# Redesigning a minibinder against a CopG family transcriptional regulator

The target is a CopG family transcriptional regulator from Metallosphaera; the sequence shown may be one domain of it.

Target sequence: MKVVSFKVEKVTAERAWNIIRRDKGRLSNAIRERVERIIKYDMPLVPTSREGKHVIVTVKIPEELFQQIQKFIKERGVTQSELFRSALYLFIEDNKTKLDEINSLSLP

Starting binder sequence: SEDEELLAEAREMVEEFFSPDEQEYVLRKVRREIDEYRRNNGGGDEDDAFDVFSMAMFEVSAELS

Predicted starting complex, target first:
Amino acid sequence: MKVVSFKVEKVTAERAWNIIRRDKGRLSNAIRERVERIIKYDMPLVPTSREGKHVIVTVKIPEELFQQIQKFIKERGVTQSELFRSALYLFIEDNKTKLDEINSLSLP
Amino acid sequence: SEDEELLAEAREMVEEFFSPDEQEYVLRKVRREIDEYRRNNGGGDEDDAFDVFSMAMFEVSAELS
């Protein structure tokens, strides 16, 4: 396993951890799955806001995936942090869509 | 030990993200959080200890930012 840290907006990190605690999940698994999806489908990366406080998010990644990540970021001319932040944003977006679907079905 | 391995990883990351004045404080806080978790939860497993470590790094970065 390879330990990776990246900076992200404090509010974004708090939302991600809240989802993890609610669902009793593991943040490393959530990020790994989204990194794999981004690489597999060549998904666009999301720009980071420069406003507000930034904090550290830390995950562990299989070494084989880490090598695939190094190849991906080199070929695309992007940074490792851009990839991991985009994976975190995608994780949050996936949870919003699921919550919206549940709430829509429950409308009075 | 697994905790010593986590703290070795913490030292490498702390050198990247924190000033020299902050580094010992960060490492002490991370160790304290892991030790408190293990005391309160009957040891836990390796993945749970990593999650505590990861949360501690998040919390201390928020405190010092």

Every structure and binding effect described here was computed, not measured in a laboratory.

1. The first variant carried F53G/F58I, two changes in the binder's helix 3. Flagging F53G/F58I: predicted to be far looser than the parent, which stayed as it was. In the parent, F58 lay against the target's A13, E14, W17 and V55, while F53 made only light contact with V3 and T58. The variant could not be placed with confidence, so it offered no contacts to compare. Both changes removed an aromatic ring, which may have cost packing, but the pair can't be separated.

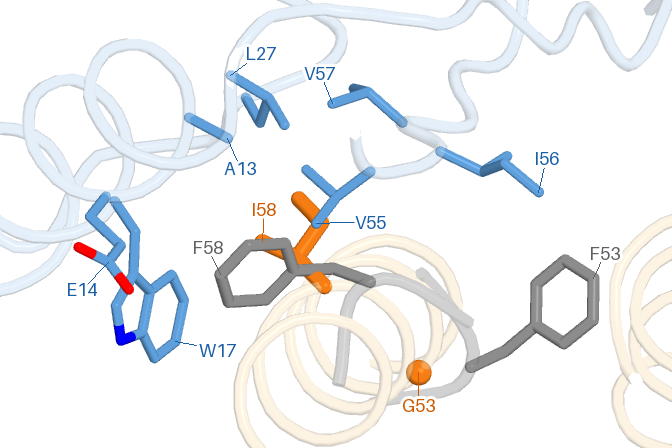
Close-up of F53G/F58I, with the old side chains in gray, the new ones in orange and target residues including A13, E14, W17 and V55 in blue. These views use one predicted model apiece and draw its polar contacts as dashes; the description keeps to bonds found in a majority of the models.

2. Next came F17H alone, in the binder's helix 1. In the F17H variant, recognition of the target was predicted to be about equal to that of the parent, so the change was not carried forward. F17 had packed against the target's S5, K7 and I56. H17 kept the contact with I56 and formed a hydrogen bond to S5, and the binder's F53 settled against T58. A plausible reading is that the new polar contact made up for the lost greasy surface.

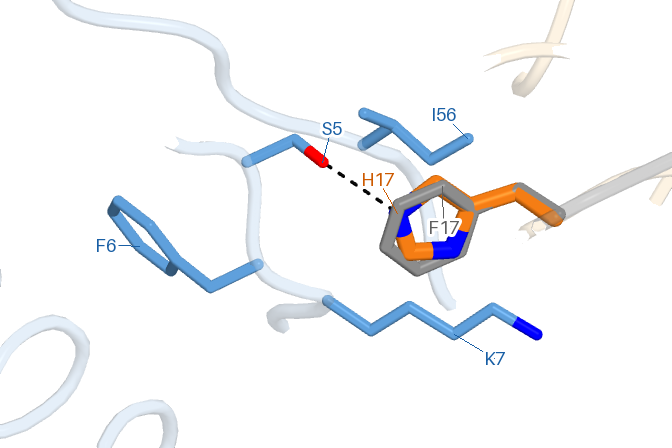
Close-up of F17H beside the target's S5, F6, K7 and I56.

3. This variant joined F17P in helix 1 to F58W in helix 3. The affinity call for F17P/F58W was a prediction of far weaker binding, and the parent was kept. F17 had covered S5, K7 and I56, and F58 had covered A13, E14, W17 and V55. Again the model gave no trustworthy placement. Proline lacks the backbone N-H that helices use for hydrogen bonding, so it may have disturbed helix 1, though the larger W58 could equally be to blame.

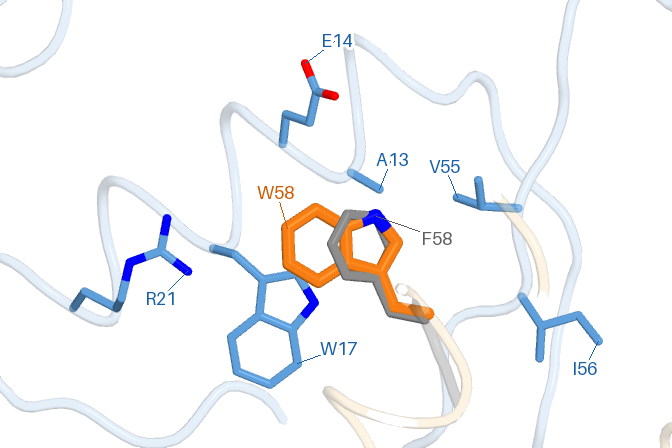
Close-up of F58W beside target residues including A13, E14, W17 and V55.

4. Here F17H returned, paired with M13V one helical turn earlier. The M13V/F17H form of the binder was predicted to grip the target more tightly than the parent, and it became the new parent. V13 touched V3, S5 and T58 more lightly than M13 had. H17 hydrogen-bonded to S5 and packed on S5 and I56, while the binder's F53 and M57 gained contacts with T58 and I56. Since F17H alone had been neutral, M13V seems to matter, by itself or in combination; its own lighter contacts don't explain how.

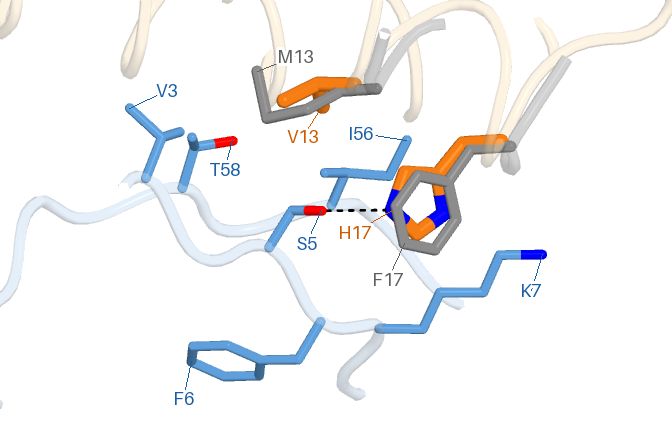
Close-up of M13V/F17H beside target residues including V3, S5, I56 and T58.

5. The next pair was F18L, in the loop after helix 1, and S61W, in helix 3. With F18L/S61W, the hold of the binder on the target was predicted to loosen greatly, and the parent stood. F18 had rested on I56; L18 kept no lasting contact. S61 had packed on V55 and I56, its side chain hydrogen-bonding to the backbone of I56. W61 kept the packing but bonded to the backbone of H54 instead. H17 lost its contacts with S5 and I56. Tryptophan is far bulkier than serine, which may have forced these shifts, but F18L could have contributed.

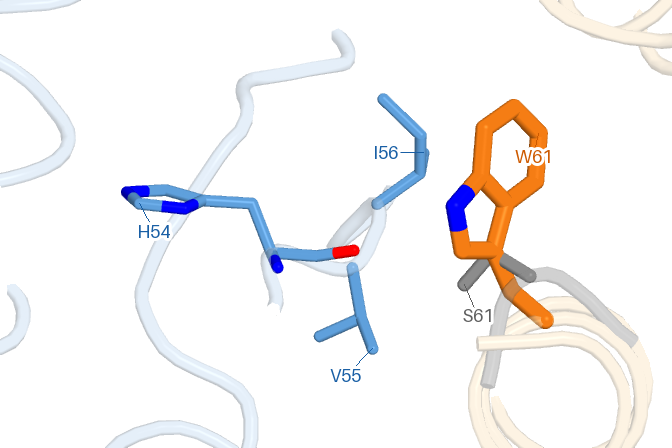
Close-up of S61W beside the target's H54, V55 and I56.

6. E9Q in helix 1 was then combined with M55Y in helix 3. Flagging E9Q/M55Y: predicted to be tighter than the parent, and so adopted as the new one. Q9 packed on V3 just as E9 had. M55 had packed on the target's W17; Y55 did the same and added a hydrogen bond to R21. An aromatic ring with a polar hydroxyl suits that pair of neighbors, so Y55 is the likelier source of the gain, although neither change was tried alone.

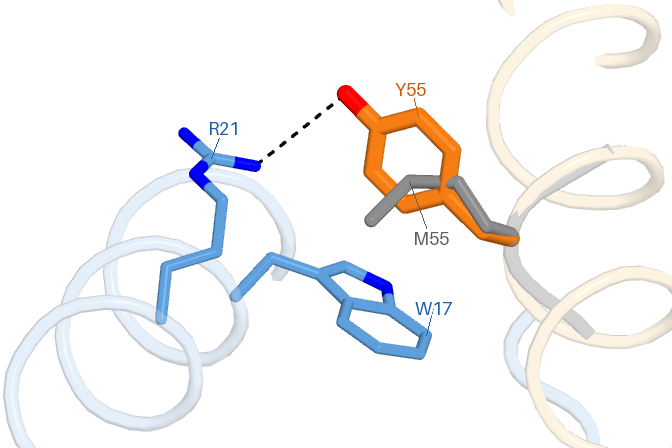
Close-up of M55Y beside the target's W17 and R21.

7. Two helix 3 positions changed together in F53T/S61V. In the F53T/S61V variant, recognition of the target was predicted to be far poorer than in the parent, which was retained. F53 had packed on T58, and S61 had touched V55 and I56 while its side chain hydrogen-bonded to the backbone of I56. No reliable pose emerged for the variant. Valine's side chain cannot form a hydrogen bond, so that link would be lost, but the share owed to F53T is unknown.

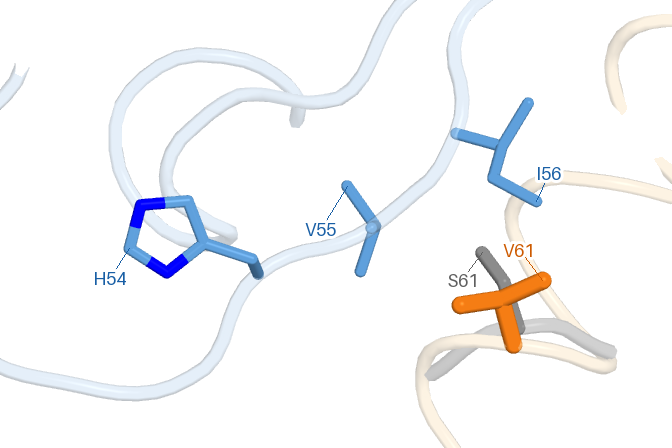
Close-up of S61V beside the target's H54, V55 and I56.

8. F50Q/F58Y altered two aromatic residues of helix 3. The affinity call for F50Q/F58Y was a prediction of far weaker binding, and the parent did not change. F50 had packed on V3, T58, V59 and K60, but Q50 held on to K60 alone. Y58 kept all four of F58's neighbors: A13, E14, W17 and V55. The binder's E46 gained a salt bridge with K60, evidently not enough to compensate. The contacts point toward position 50, where a polar amide probably suits V3 and V59 poorly, without proving that Y58 was harmless.

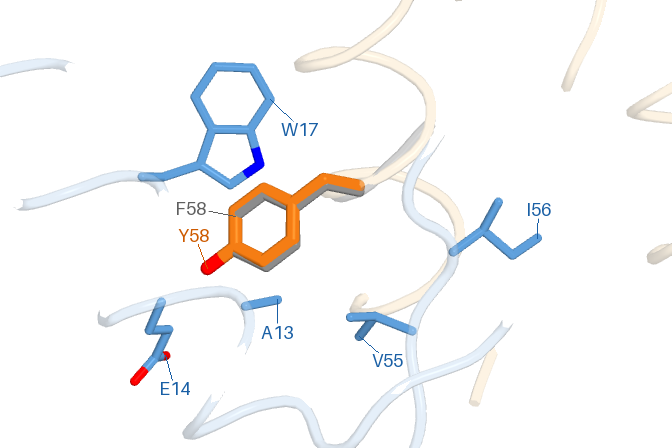
Close-up of F58Y beside target residues including A13, E14, W17 and V55.

9. V13N in helix 1 was tried with F58D in helix 3. The V13N/F58D form of the binder was predicted to grip the target far less tightly, so the parent remained. V13 had lightly touched V3, S5 and T58, and F58 had covered A13, E14, W17 and V55. The variant had no dependable pose. D58 would put a small negative charge where a ring had been, close to the target's own negative E14, a likely penalty; N13 may have added to it.

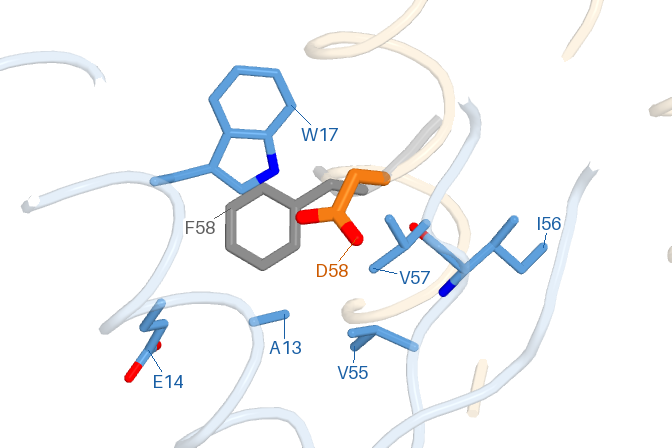
Close-up of F58D, laid onto the earlier design's pose, beside target residues including A13, E14, W17 and V55.

10. F53M was a single change in helix 3. With F53M, the hold of the binder on the target was predicted to tighten, and this variant became the parent. F53 had packed on T58, whereas M53 touched it only lightly. Elsewhere, the binder's V13 moved into firmer contact with S5. As the only change, F53M can be credited with the gain, but the contacts don't explain it well.

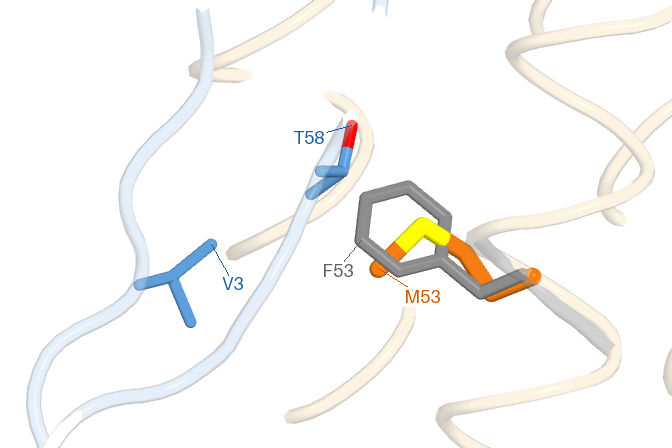
Close-up of F53M beside the target's V3 and T58.

11. H17F, which restored the starting residue in helix 1, was joined by D51N in helix 3. Flagging H17F/D51N: predicted to be looser than the parent, which was kept. F17 packed on S5, K7 and I56 but gave up H17's hydrogen bond to S5. D51 had formed a salt bridge with the target's R26; N51 packed on W17 and R26, and its side chain bonded to the backbone of G25 and L27. Asparagine has no charge to pair with R26, a plausible cost even though the binder's D45 and D47 newly formed salt bridges there.

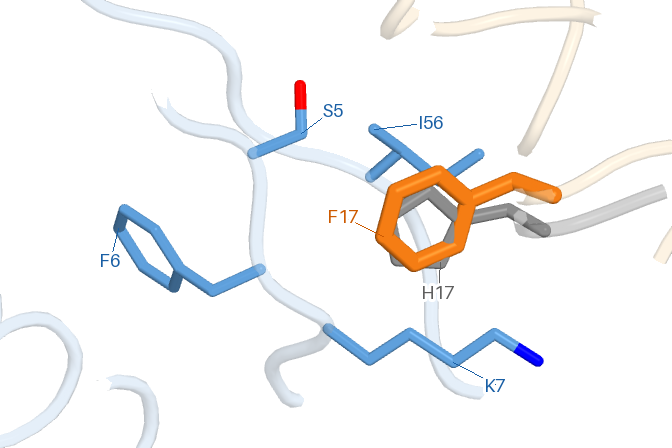
Close-up of H17F beside the target's S5, F6, K7 and I56.

12. F50L and M53L, both in helix 3, came next. In the F50L/M53L variant, recognition of the target was predicted to be far poorer than in the parent, which stayed in place. F50 had spanned V3, T58, V59 and K60; L50 reached only K60. L53 touched T58 as lightly as M53 had. The binder's D47 also lost its salt bridge with K60. Leucine is smaller than phenylalanine and has no ring, which probably left this patch underfilled.

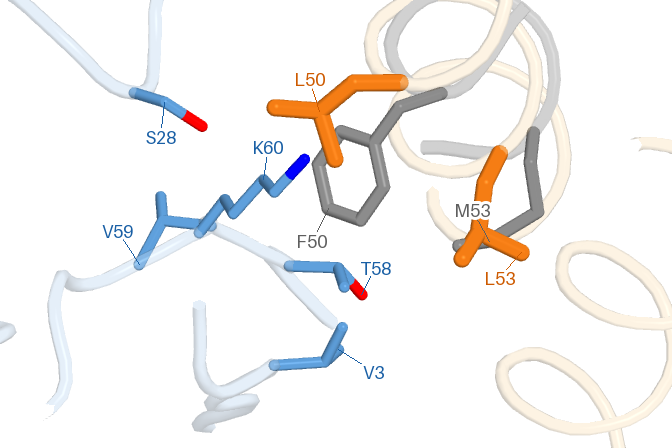
Close-up of F50L/M53L beside target residues including V3, T58, V59 and K60.

13. This variant combined H17L in helix 1 with F50I in helix 3. The affinity call for H17L/F50I was a prediction of far weaker binding, and the parent held. H17 had hydrogen-bonded to S5 and packed on S5 and I56, while F50 had covered V3, T58, V59 and K60. The model could not settle on a pose. Leucine cannot replace the hydrogen bond and isoleucine lacks the ring, so either change could have hurt.

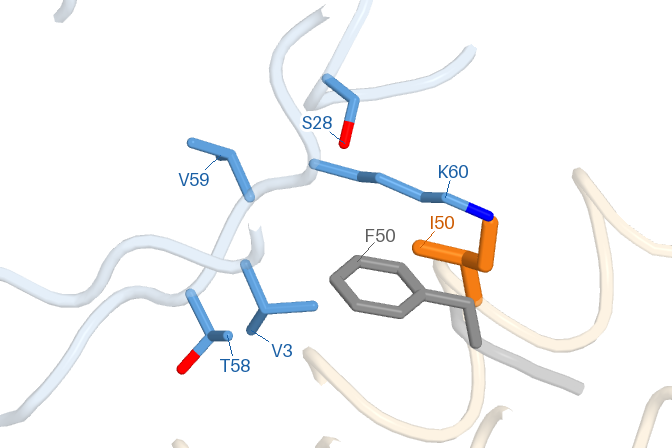
Close-up of F50I beside target residues including V3, T58, V59 and K60.

14. M57L was another single change in helix 3. The M57L form of the binder was predicted to grip the target about as tightly as the parent, and it was not carried forward. M57 had brushed I56 and T58, and L57 brushed only T58. H17 also lost its packing on S5. Swapping one greasy side chain for another at a lightly used position would be expected to matter little.

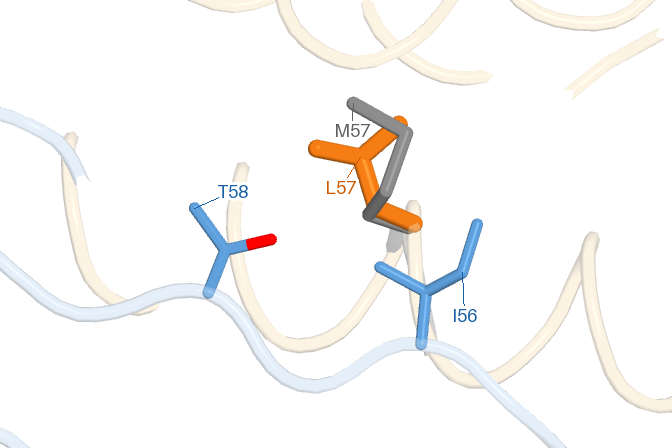
Close-up of M57L beside the target's I56 and T58.

15. H17F appeared again, this time with S65N in the loop at the binder's end. With H17F/S65N, the hold of the binder on the target was predicted to loosen, and the parent was unchanged. F17 packed on S5, K7 and I56 but again lacked the hydrogen bond to S5. N65 packed on K53, as S65 had. The lost polar contact at position 17 is the likelier cause, though S65N can't be cleared.

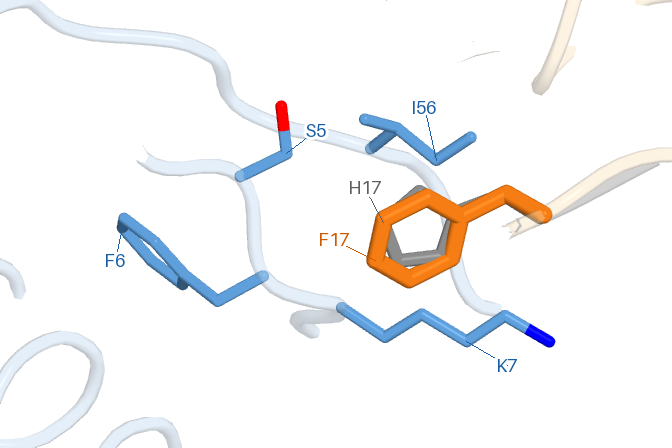
Close-up of H17F beside the target's S5, F6, K7 and I56.

16. Y55I/F58R changed two neighbors on the W17 side of helix 3. Flagging Y55I/F58R: predicted to be looser than the parent, which was kept. I55 still packed on W17, as Y55 had. R58 stayed against W17 and V55 but lost F58's contacts with A13 and E14, and the binder's S54 came away from W17. A charged, flexible arginine is probably a poor stand-in for a ring here, though Y55I may share the blame.

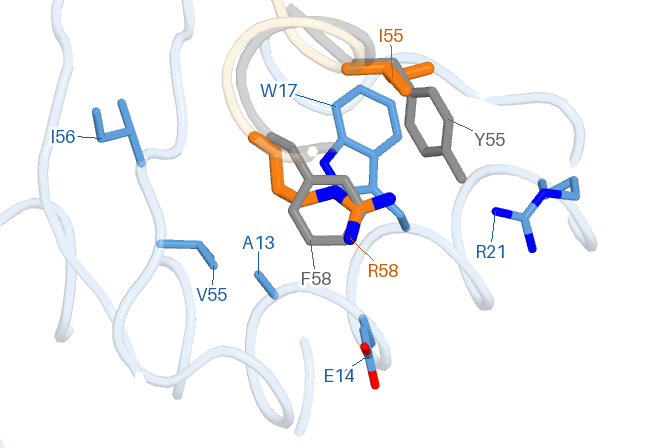
Close-up of Y55I/F58R beside target residues including A13, E14, W17, R21 and V55.

The best design overall was the F53M variant, which differs from the start by E9Q/M13V/F17H/F53M/M55Y. It was predicted to bind far better than the starting design.

Final binder sequence: SEDEELLAQAREVVEEHFSPDEQEYVLRKVRREIDEYRRNNGGGDEDDAFDVMSYAMFEVSAELS

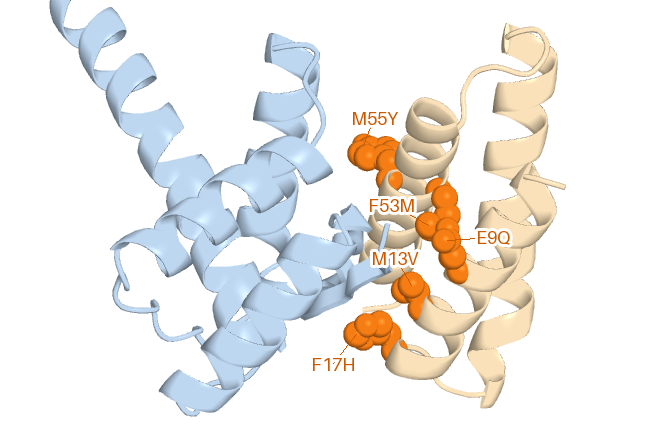
The whole final complex, with the target in pale blue, the binder in pale orange and the side chains that differ from the start as orange spheres.

What does this target want from a binder? The predictions favor phenylalanine at 50, against V3, T58, V59 and K60, and at 58, against A13, E14, W17 and V55. Every replacement tried at either position sat in a losing pair, so the case is consistent but not isolated. Serine at 61 looks similar: it is small, and its side chain bonds to the backbone of I56. Both the bulky and the purely greasy replacement came in variants that fared far worse.

Position 17 favors histidine, which can pair with S5, but only in context: it was neutral in the starting design, and returning to phenylalanine accompanied a loss both times. At 55, a tyrosine on W17 is a sensible choice; its bond to R21 was absent from the final model. Methionine at 53 has the clearest support, having won alone, while valine at 13 and glutamine at 9 arrived in winning pairs.

Acids at 47, 48 and 51 face the basic R26 and K60, and are best kept; only 51 was tested, and only in a pair. The predictions advise against polar or smaller side chains at 50, charge at 58, and proline within helix 1. Position 57 seems tolerant.